The target was a bacterial DUF1810 domain-containing protein.

Target sequence: MSLRRFIEAQEGVYPIALTELRSGRKTRHWIWFVFPQLLGLGRSEMSRRYALTGPAEARAYLADPLLGARLHESTRAMLSHRGVPAAEILGRPDDRKFHACVTLFRHVSAPESEDDFLFSDALDTFFDGRDHPATVARL

Starting minibinder sequence: MSEEERERRYEERIEEARRAAREALRRGLPLEEAKEIFRQIMAGDDDDEDIEDSLSEFLYDLE

Predicted complex (target, then binder):
């Protein structure tokens, strides 16, 4: 499947998601295509459709001028709530989807790049600097 | 039981849960009650994270 699926899913929805992230409270259902995770972690049809197949697709996602910029922007919106647990912002299980997402994207980021610092900061801030184990097991 | 059979059973339970929750909404029951019906149908075979993810998917389809 192409990255177009993310662009299409985000059309009209991403501004709502960003507003909710900046407010610190997710109320609508957009986690699968805003903070994507590796294939094999979720069982729902949405989880499978918007799963990334591996590091190469994650790298392509991050390199995409729209999708990469939005991932950076949405992750920074989460980071504007330092000291608030991710579960309070996103609810369960979406906090764990966010954990998987930032683990994956840190893994594919160039060392010492802006993206590396961003996703490392998210892991430090919300997850005690710990990788998502099931994501690491699939890399 | 094979991985294929487990997946088939999961899909069948999801379809049952979606149908029952949608029917509850058609009958005018509150959303929280429809959500609980969905959860009850899914209970016992799946962990809470998978149930909640599938419920979120159902709610997304209603939006």
């Amino acid at each position: 499947m192409s990255l177009r699926r993310f662009i299409e899913a985000q059309e009209g929805v991403y501004p709502i998601a960003l507003t909710e992230l900046r407010s610190g409270r997710k109320t609508r259902h957009w986690i699968w295509f805003v903070f994507p995770q590796l294939l094999g972690l979720g069982r729902s049809e949405m989880s499978r459709r918007y799963a990334l197949t591996g590091p190469a697709e994650a790298r392509a996602y991050l390199a995409d001028p729209l999708l990469g910029a939005r991932l950076h922007e949405s992750t920074r919106a989460m980071l504007s709530h330092r000291g608030v647990p991710a579960a309070e912002i996103l609810g369960r299980p979406d906090d764990r989807k966010f954990h998987a997402c930032v683990t994956l994207f840190r893994h594919v980021s160039a060392p010492e790049s802006e993206d590396d610092f961003l996703f490392s900061d998210a892991l430090d801030t919300f997850f005690d600097g710990r990788d998502h184990p099931a994501t690491v097991a699939r890399l | 039981m094979s991985e294929e059979e487990r997946e088939r059973r999961y899909e069948e339970r999801i379809e049952e849960a979606r149908r029952a929750a949608r029917e509850a909404l058609r009958r005018g029951l509150p959303l929280e009650e429809a959500k609980e019906i969905f959860r009850q149908i899914m209970a016992g075979d799946d962990d809470d994270e998978d149930i909640e993810d599938s419920l979120s998917e159902f709610l997304y389809d209603l939006e």

All structures and binding outcomes here were computed predictions, and none was measured at the bench.

## Round 1: positions 46 and 60

The pair p.Asp46Ala + p.Tyr60His was favorable for predicted binding. In a binder loop, Ala46 gave up the aspartate's salt bridge to target Arg43. On helix 3, His60 kept the tyrosine's packing against target Trp32, Phe33 and Met46, and hydrogen-bonded to the backbone of His29 instead of packing on that residue. Binder Glu63 also gained packing and hydrogen bonding with His29, while binder Glu49 stopped packing on target Arg96. The new bonds may have outweighed the losses, though neither mutation was tested alone. This variant became the parent, the design on which further mutations were made.

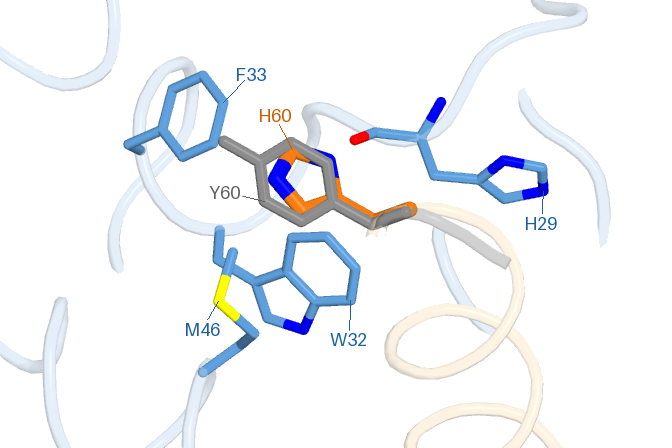
The p.Tyr60His site, with the old side chain in gray, the new one in orange, and target His29, Trp32, Phe33 and Met46 in blue. Only one of the repeated predictions is pictured each time, with dashes for its possible hydrogen bonds; a bond that most other predictions lack is treated as absent in the text.

## Round 2: positions 53 and 63

Against the parent, p.Asp53Tyr + p.Glu63Ser lost heavily on predicted affinity. Asp53, on binder helix 3, had hydrogen-bonded to target Trp32, Ser44 and Ser47 and paired with Lys97, while the binder's terminal Glu63 had held target Arg28 and His29. The variant could not be placed with confidence. A bulky, neutral ring probably fitted the aspartate's polar site poorly, but both mutations could have contributed.

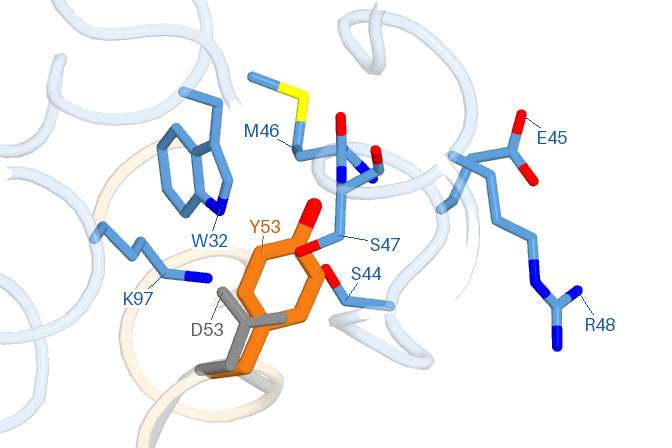
The p.Asp53Tyr site, laid onto the parent's pose, with target Trp32, Ser44, Ser47 and Lys97.

## Round 3: positions 56 and 57

With p.Ser56Asp + p.Glu57Leu, predicted affinity went sharply down. On the parent's helix 3, Ser56 lay against target Trp32, and Glu57 hydrogen-bonded to the backbone of target Glu45 and Met46. A leucine side chain cannot make such bonds, which may have been part of the cost, but no reliable pose emerged to show the new contacts.

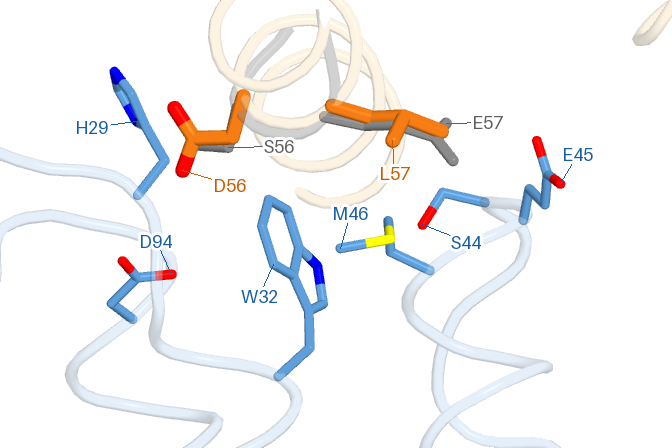
Mutations p.Ser56Asp + p.Glu57Leu with target His29, Trp32, Glu45, Met46 and Asp94.

## Round 4: position 10

Introduced into helix 1, p.Tyr10Asp was a setback for predicted binding. The tyrosine had rested against target Arg43. Aspartate formed a salt bridge with that arginine, but binder Glu7 lost its own, so the binder appeared to have traded one charge pair for another while giving up the ring's packing.

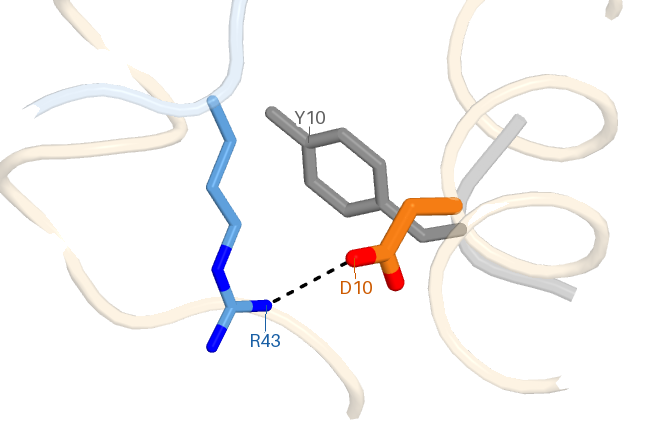
Mutation p.Tyr10Asp beside target Arg43.

## Round 5: position 49

When p.Glu49Asp was introduced, binding was predicted to improve. This helix 3 residue kept its contact with target Pro93 and its salt bridge to Arg96, and now packed against Arg96 as well. Aspartate carries the same charge on a side chain one carbon shorter, which probably allowed a snugger fit. The mutation was carried forward.

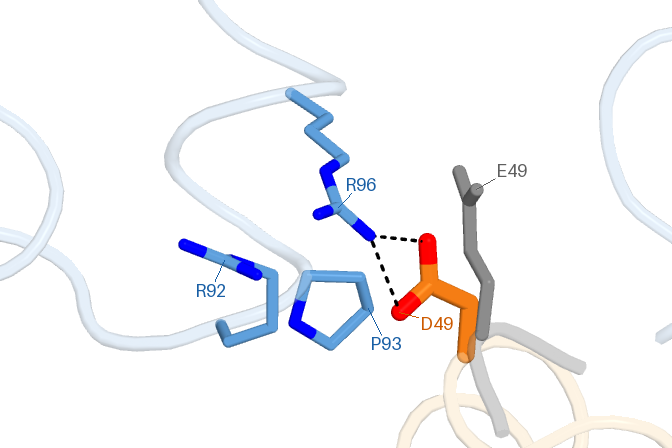
Mutation p.Glu49Asp with target Arg92, Pro93 and Arg96.

## Round 6: position 10

The mutation p.Tyr10Ile was unfavorable for modelled binding. Isoleucine packed against target Arg43 as tyrosine had, so the contacts did not explain the loss. A short, branched side chain may cover an arginine less well than a broad ring.

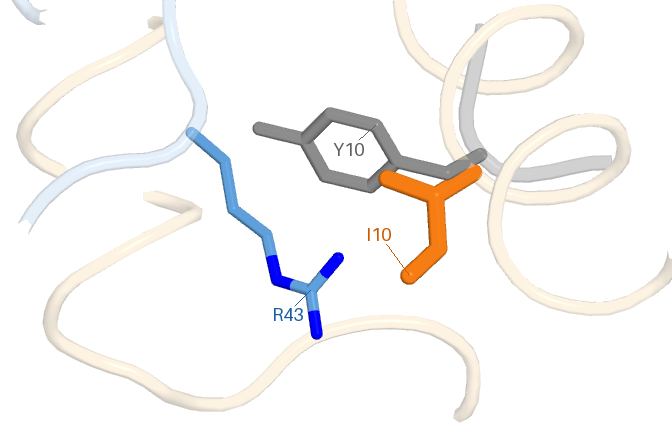
Mutation p.Tyr10Ile beside target Arg43.

## Round 7: positions 50 and 59

The p.Asp50Gln + p.Leu59Asn variant lost to the parent by a wide margin on predicted affinity. On binder helix 3, Asp50 had packed and formed a salt bridge with target Arg43, and Leu59 had leaned on target His29. The variant's placement was uncertain. Removing a charge at one site and a hydrophobic contact at the other could each have mattered.

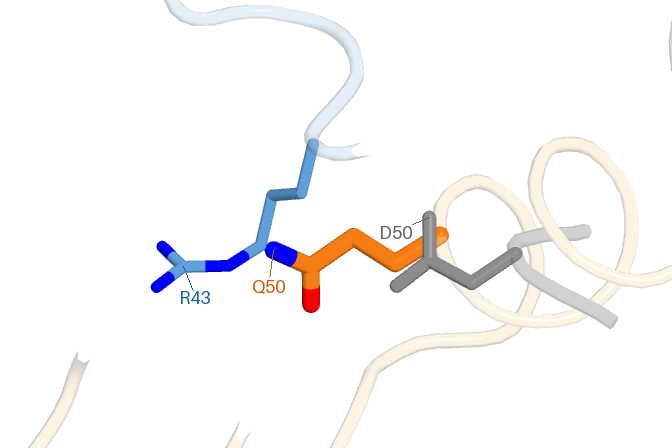
The p.Asp50Gln site with target Arg43.

## Round 8: positions 56 and 57

For p.Ser56Asp + p.Glu57Ala, computed affinity was down. Binder Asp56 kept the serine's contacts with target His29 and Trp32 but brought a negative charge close to target Asp94. Binder Ala57 touched target Trp32 and Met46, without the glutamate's hydrogen bonds to the Glu45 and Met46 backbone. Elsewhere, binder Glu7 gained a salt bridge to target Arg48, and binder Asp53 a hydrogen bond to the backbone of target Ser44, apparently too little to compensate.

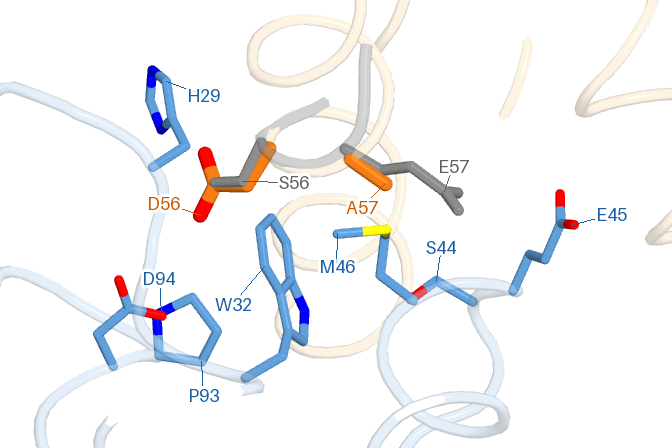
Mutations p.Ser56Asp + p.Glu57Ala with target His29, Trp32, Glu45, Met46 and Asp94.

## Round 9: position 15

On helix 1, p.Glu15Ala was a neutral change for predicted binding. Neither side chain made lasting contact with the target, which likely explained why the charge was dispensable. The parent was retained.

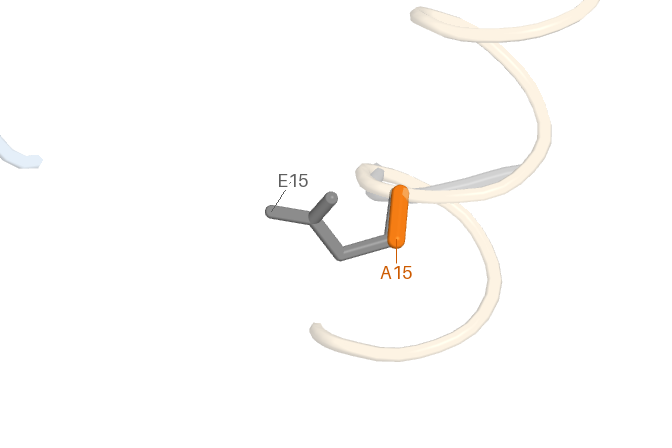
Mutation p.Glu15Ala, with no target residue near enough to draw.

## Round 10: positions 50 and 57

Once p.Asp50Tyr + p.Glu57Tyr was introduced, binding was predicted to weaken greatly. The binder adopted a different pose. Its residue 50 left target Arg43 for Lys26, His29, Trp32, Pro93 and Asp94, while its residue 57 left target Glu45 and Met46 for Gln37, Arg96, Lys97 and His132. Both tyrosines found hydrogen bonds and packing there, but these seemed a poor substitute for the arrangement the acids had supported.

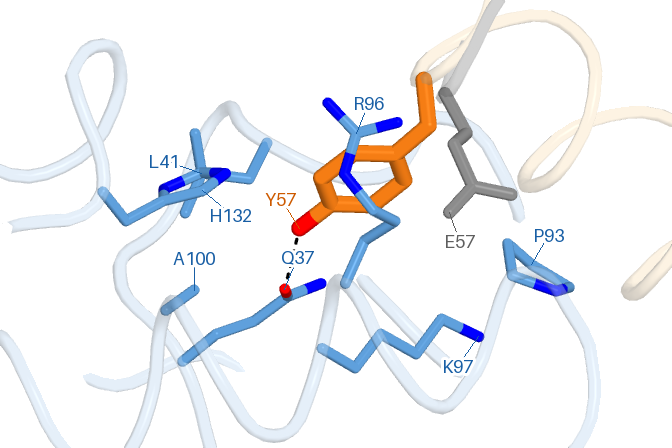
The p.Glu57Tyr site, with the old binder laid onto the new pose, near target Gln37, Arg96, Lys97 and His132.

## Round 11: position 63

At the binder's C terminus, p.Glu63Tyr was unfavorable for predicted binding. Glutamate had packed against target Arg28 and His29 and hydrogen-bonded to both the backbone and side chain of His29. Tyrosine found no stable partner, suggesting that the mutation had released a useful tether just beyond helix 3.

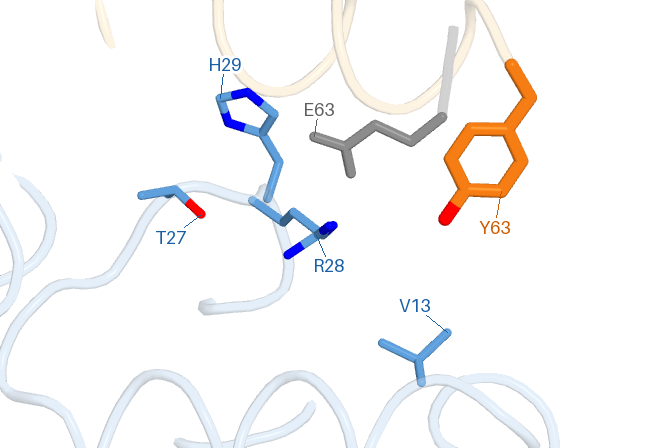
Mutation p.Glu63Tyr with target Thr27, Arg28 and His29.

## Round 12: positions 50 and 63

Compared with the parent, p.Asp50Ser + p.Glu63Leu lost on modelled affinity. Binder Ser50 only grazed target Arg43, where aspartate had made a salt bridge, and binder Leu63 did not keep the glutamate's hold on target Arg28 and His29. The second loss echoed round 11, so the share due to position 50 remained unclear.

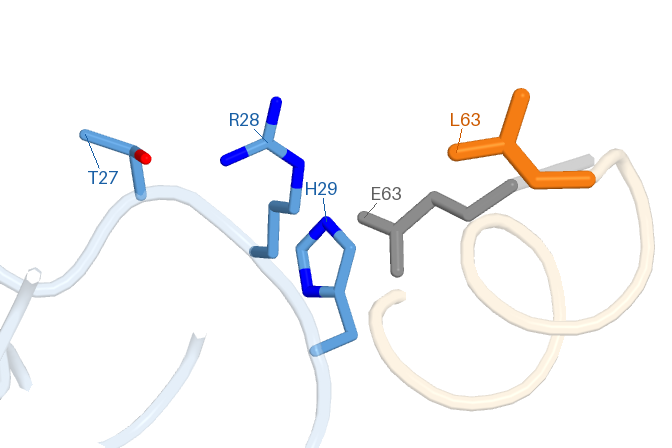
The p.Glu63Leu site with target Thr27, Arg28 and His29.

## Round 13: positions 49 and 60

Predicted affinity for p.Asp49Val + p.His60Val dropped steeply. Binder Asp49 had engaged target Pro93 and Arg96, and binder His60 had bonded to the target's His29 backbone while sitting against Trp32, Phe33 and Met46. No dependable pose was found. Valine offers no charge, ring or side-chain hydrogen bond, so both ends of helix 3 may have lost their grip.

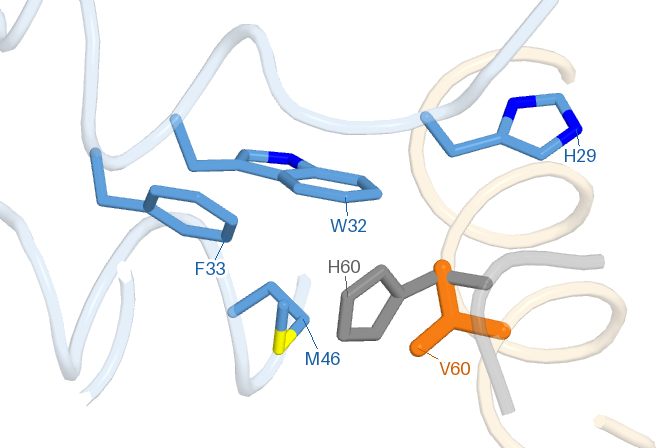
The p.His60Val site with target His29, Trp32, Phe33 and Met46.

## Round 14: positions 14 and 45

Introduced together, p.Ile14Val + p.Asp45Ala were an improvement for predicted binding. Before and after, binder residue 14 on helix 1 had no persistent target contact, and loop residue 45 only brushed target Arg43. The gains lay elsewhere: binder Glu7 formed a salt bridge with target Arg48, and binder Asp53 packed against target Lys97. A small adjustment in how the binder sat was one possible cause, though neither mutation could be credited separately. The variant became the parent.

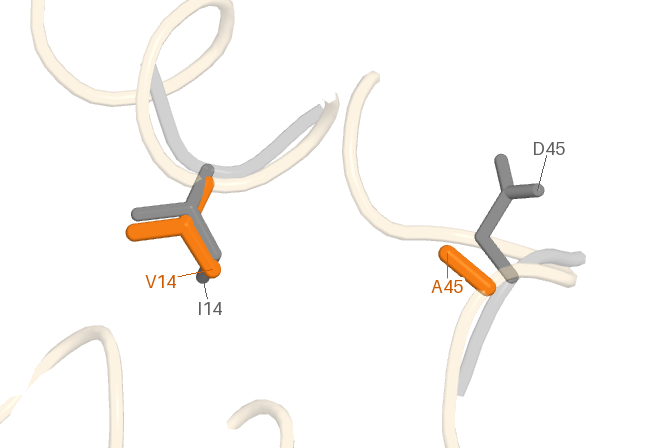
Mutations p.Ile14Val + p.Asp45Ala, with no target residue near enough to draw.

## Round 15: position 53

With p.Asp53Thr in the binder, binding was expected to weaken greatly. No confident placement replaced the parent's, in which the aspartate had linked target Trp32, Ser44, Ser47 and Lys97. Threonine is small and polar, but branched and uncharged. Taken with round 2, this suggested that the site depended on the carboxylate, and that avoiding bulk was not enough.

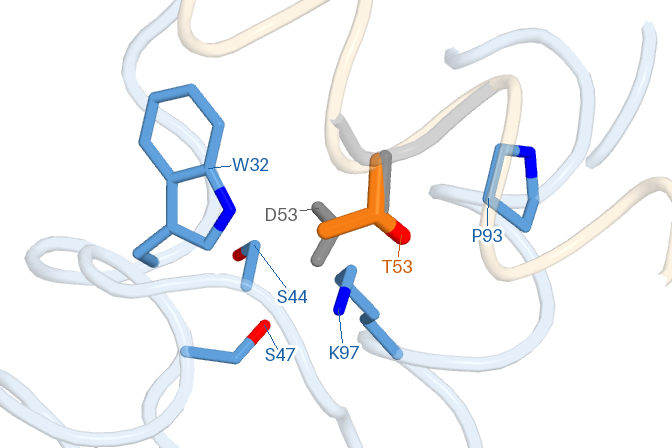
Mutation p.Asp53Thr, laid onto the parent's pose, with target Trp32, Ser44, Ser47 and Lys97.

## Round 16: position 56

On its own, p.Ser56Asp was unfavorable for computed binding. Packing against target His29 and Trp32 survived, but the new carboxylate sat near target Asp94. Repulsion between the acids was the likely cost, and may also have contributed in rounds 3 and 8, whose losses could therefore not be assigned to binder position 57 alone.

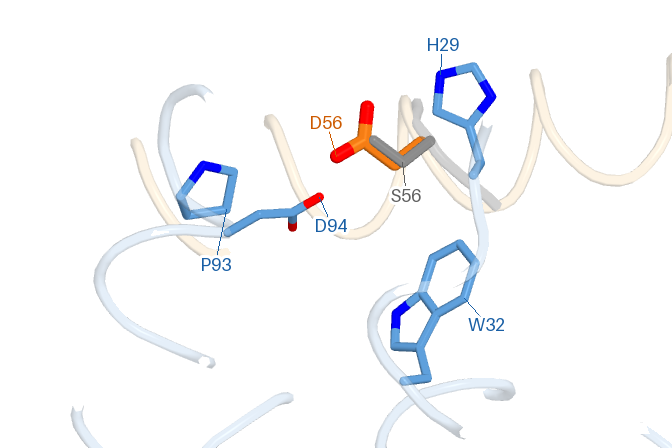
Mutation p.Ser56Asp with target His29, Trp32, Pro93 and Asp94.

## Round 17: positions 10 and 11

The p.Tyr10Arg + p.Glu11Arg variant roughly tied with the parent on predicted affinity. On binder helix 1, Arg10 still packed against target Arg43 and added a hydrogen bond to its backbone, at the price of adjacent positive charges. Binder Arg11 put another like charge near target Arg48, which glutamate had scarcely reached. Bonding and repulsion may have offset each other, and the pair was not kept.

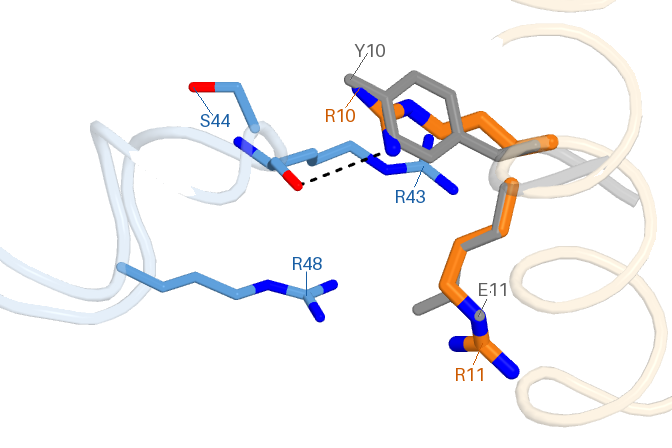
Mutations p.Tyr10Arg + p.Glu11Arg with target Arg43, Ser44 and Arg48.

## Round 18: positions 52 and 56

With p.Glu52Tyr + p.Ser56Glu, modelled affinity fell far below the parent's. On binder helix 3, Tyr52 lay against target Pro93 as glutamate had. Binder Glu56 kept its packing on target His29 and Trp32, adding a salt bridge to Lys26 and a hydrogen bond to His29, but it also approached target Asp94. Repulsion may again have played a part, although the contacts did not account for so large a loss.

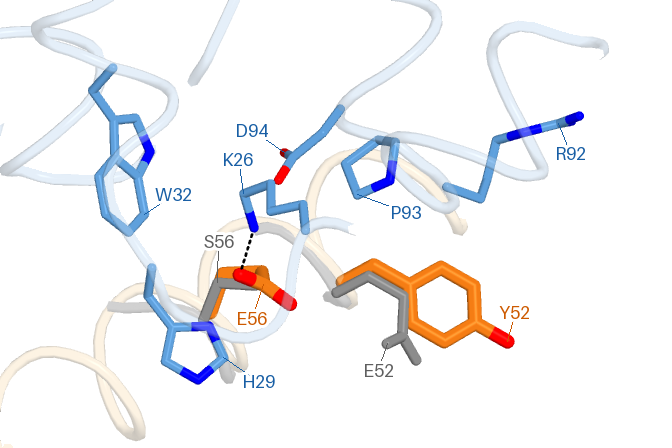
Mutations p.Glu52Tyr + p.Ser56Glu with target Lys26, His29, Trp32, Pro93 and Asp94.

## Round 19: positions 49 and 59

Introduced into the parent, p.Asp49Tyr + p.Leu59Gln was a setback for predicted binding. Binder Tyr49 hydrogen-bonded to target Gln37 and spread across Leu41, Pro93, Arg96 and Lys97, but the salt bridge to Arg96 was gone. Binder Gln59 stayed against target His29 and added a hydrogen bond to it. Meanwhile, binder Asp53 and Ser56 lost their packing on target Lys97 and His29, respectively. The added contacts apparently did not repay the lost charge pair and disturbed neighbors.

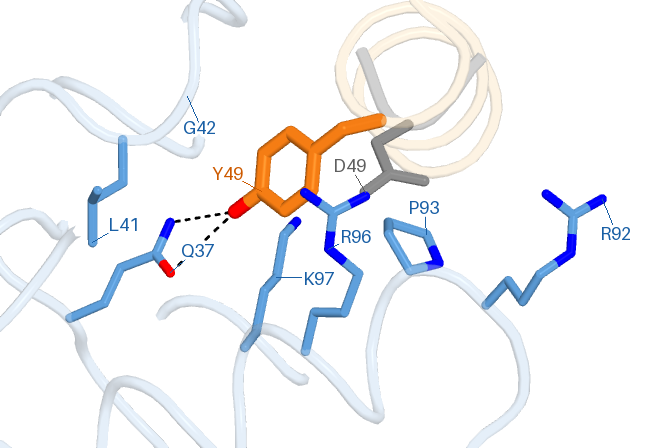
The p.Asp49Tyr site with target Gln37, Leu41, Pro93, Arg96 and Lys97.

## Final design

The best design was the round 14 variant, carrying p.Ile14Val + p.Asp45Ala + p.Asp46Ala + p.Glu49Asp + p.Tyr60His. It ranked far above the start in predicted binding, and its interface was modelled with confidence.

Final sequence: MSEEERERRYEERVEEARRAAREALRRGLPLEEAKEIFRQIMAGAADDDDIEDSLSEFLHDLE

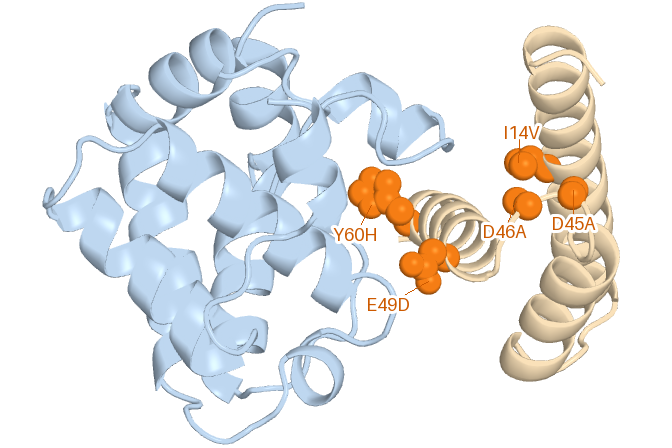
The whole final complex, with the target in pale blue, the binder in pale orange and side chains that differ from the start as orange spheres.

## What the predictions favored

Binder helix 3 carried most of the interface, and the predictions favored precisely placed acids along it. The clearest case was Asp53, among target Trp32, Ser44, Ser47 and Lys97. At binder position 49, aspartate suited target Arg96 better than glutamate did. Binder Asp50 beside target Arg43, and Glu57 at the target's Glu45 and Met46 backbone, also looked worth keeping, though they were changed only in paired mutations.

Around target His29 and Trp32, the favored binder residues were a small, neutral Ser56, a hydrogen-bonding ring in His60 and a terminal Glu63. Evidence for binder His60, like that for the packing by Glu52 and Leu59, came only from pairs. On helix 1, binder Glu7 paired with target Arg43 and Arg48, and position 10 seemed to need a long side chain against Arg43: tyrosine beat aspartate and isoleucine, and arginine was tolerated alongside p.Glu11Arg.

The predictions argued against an acid at binder position 56, near target Asp94, and against replacing the interface acids of helix 3 and the terminus with neutral residues, even when a bulky replacement made new contacts.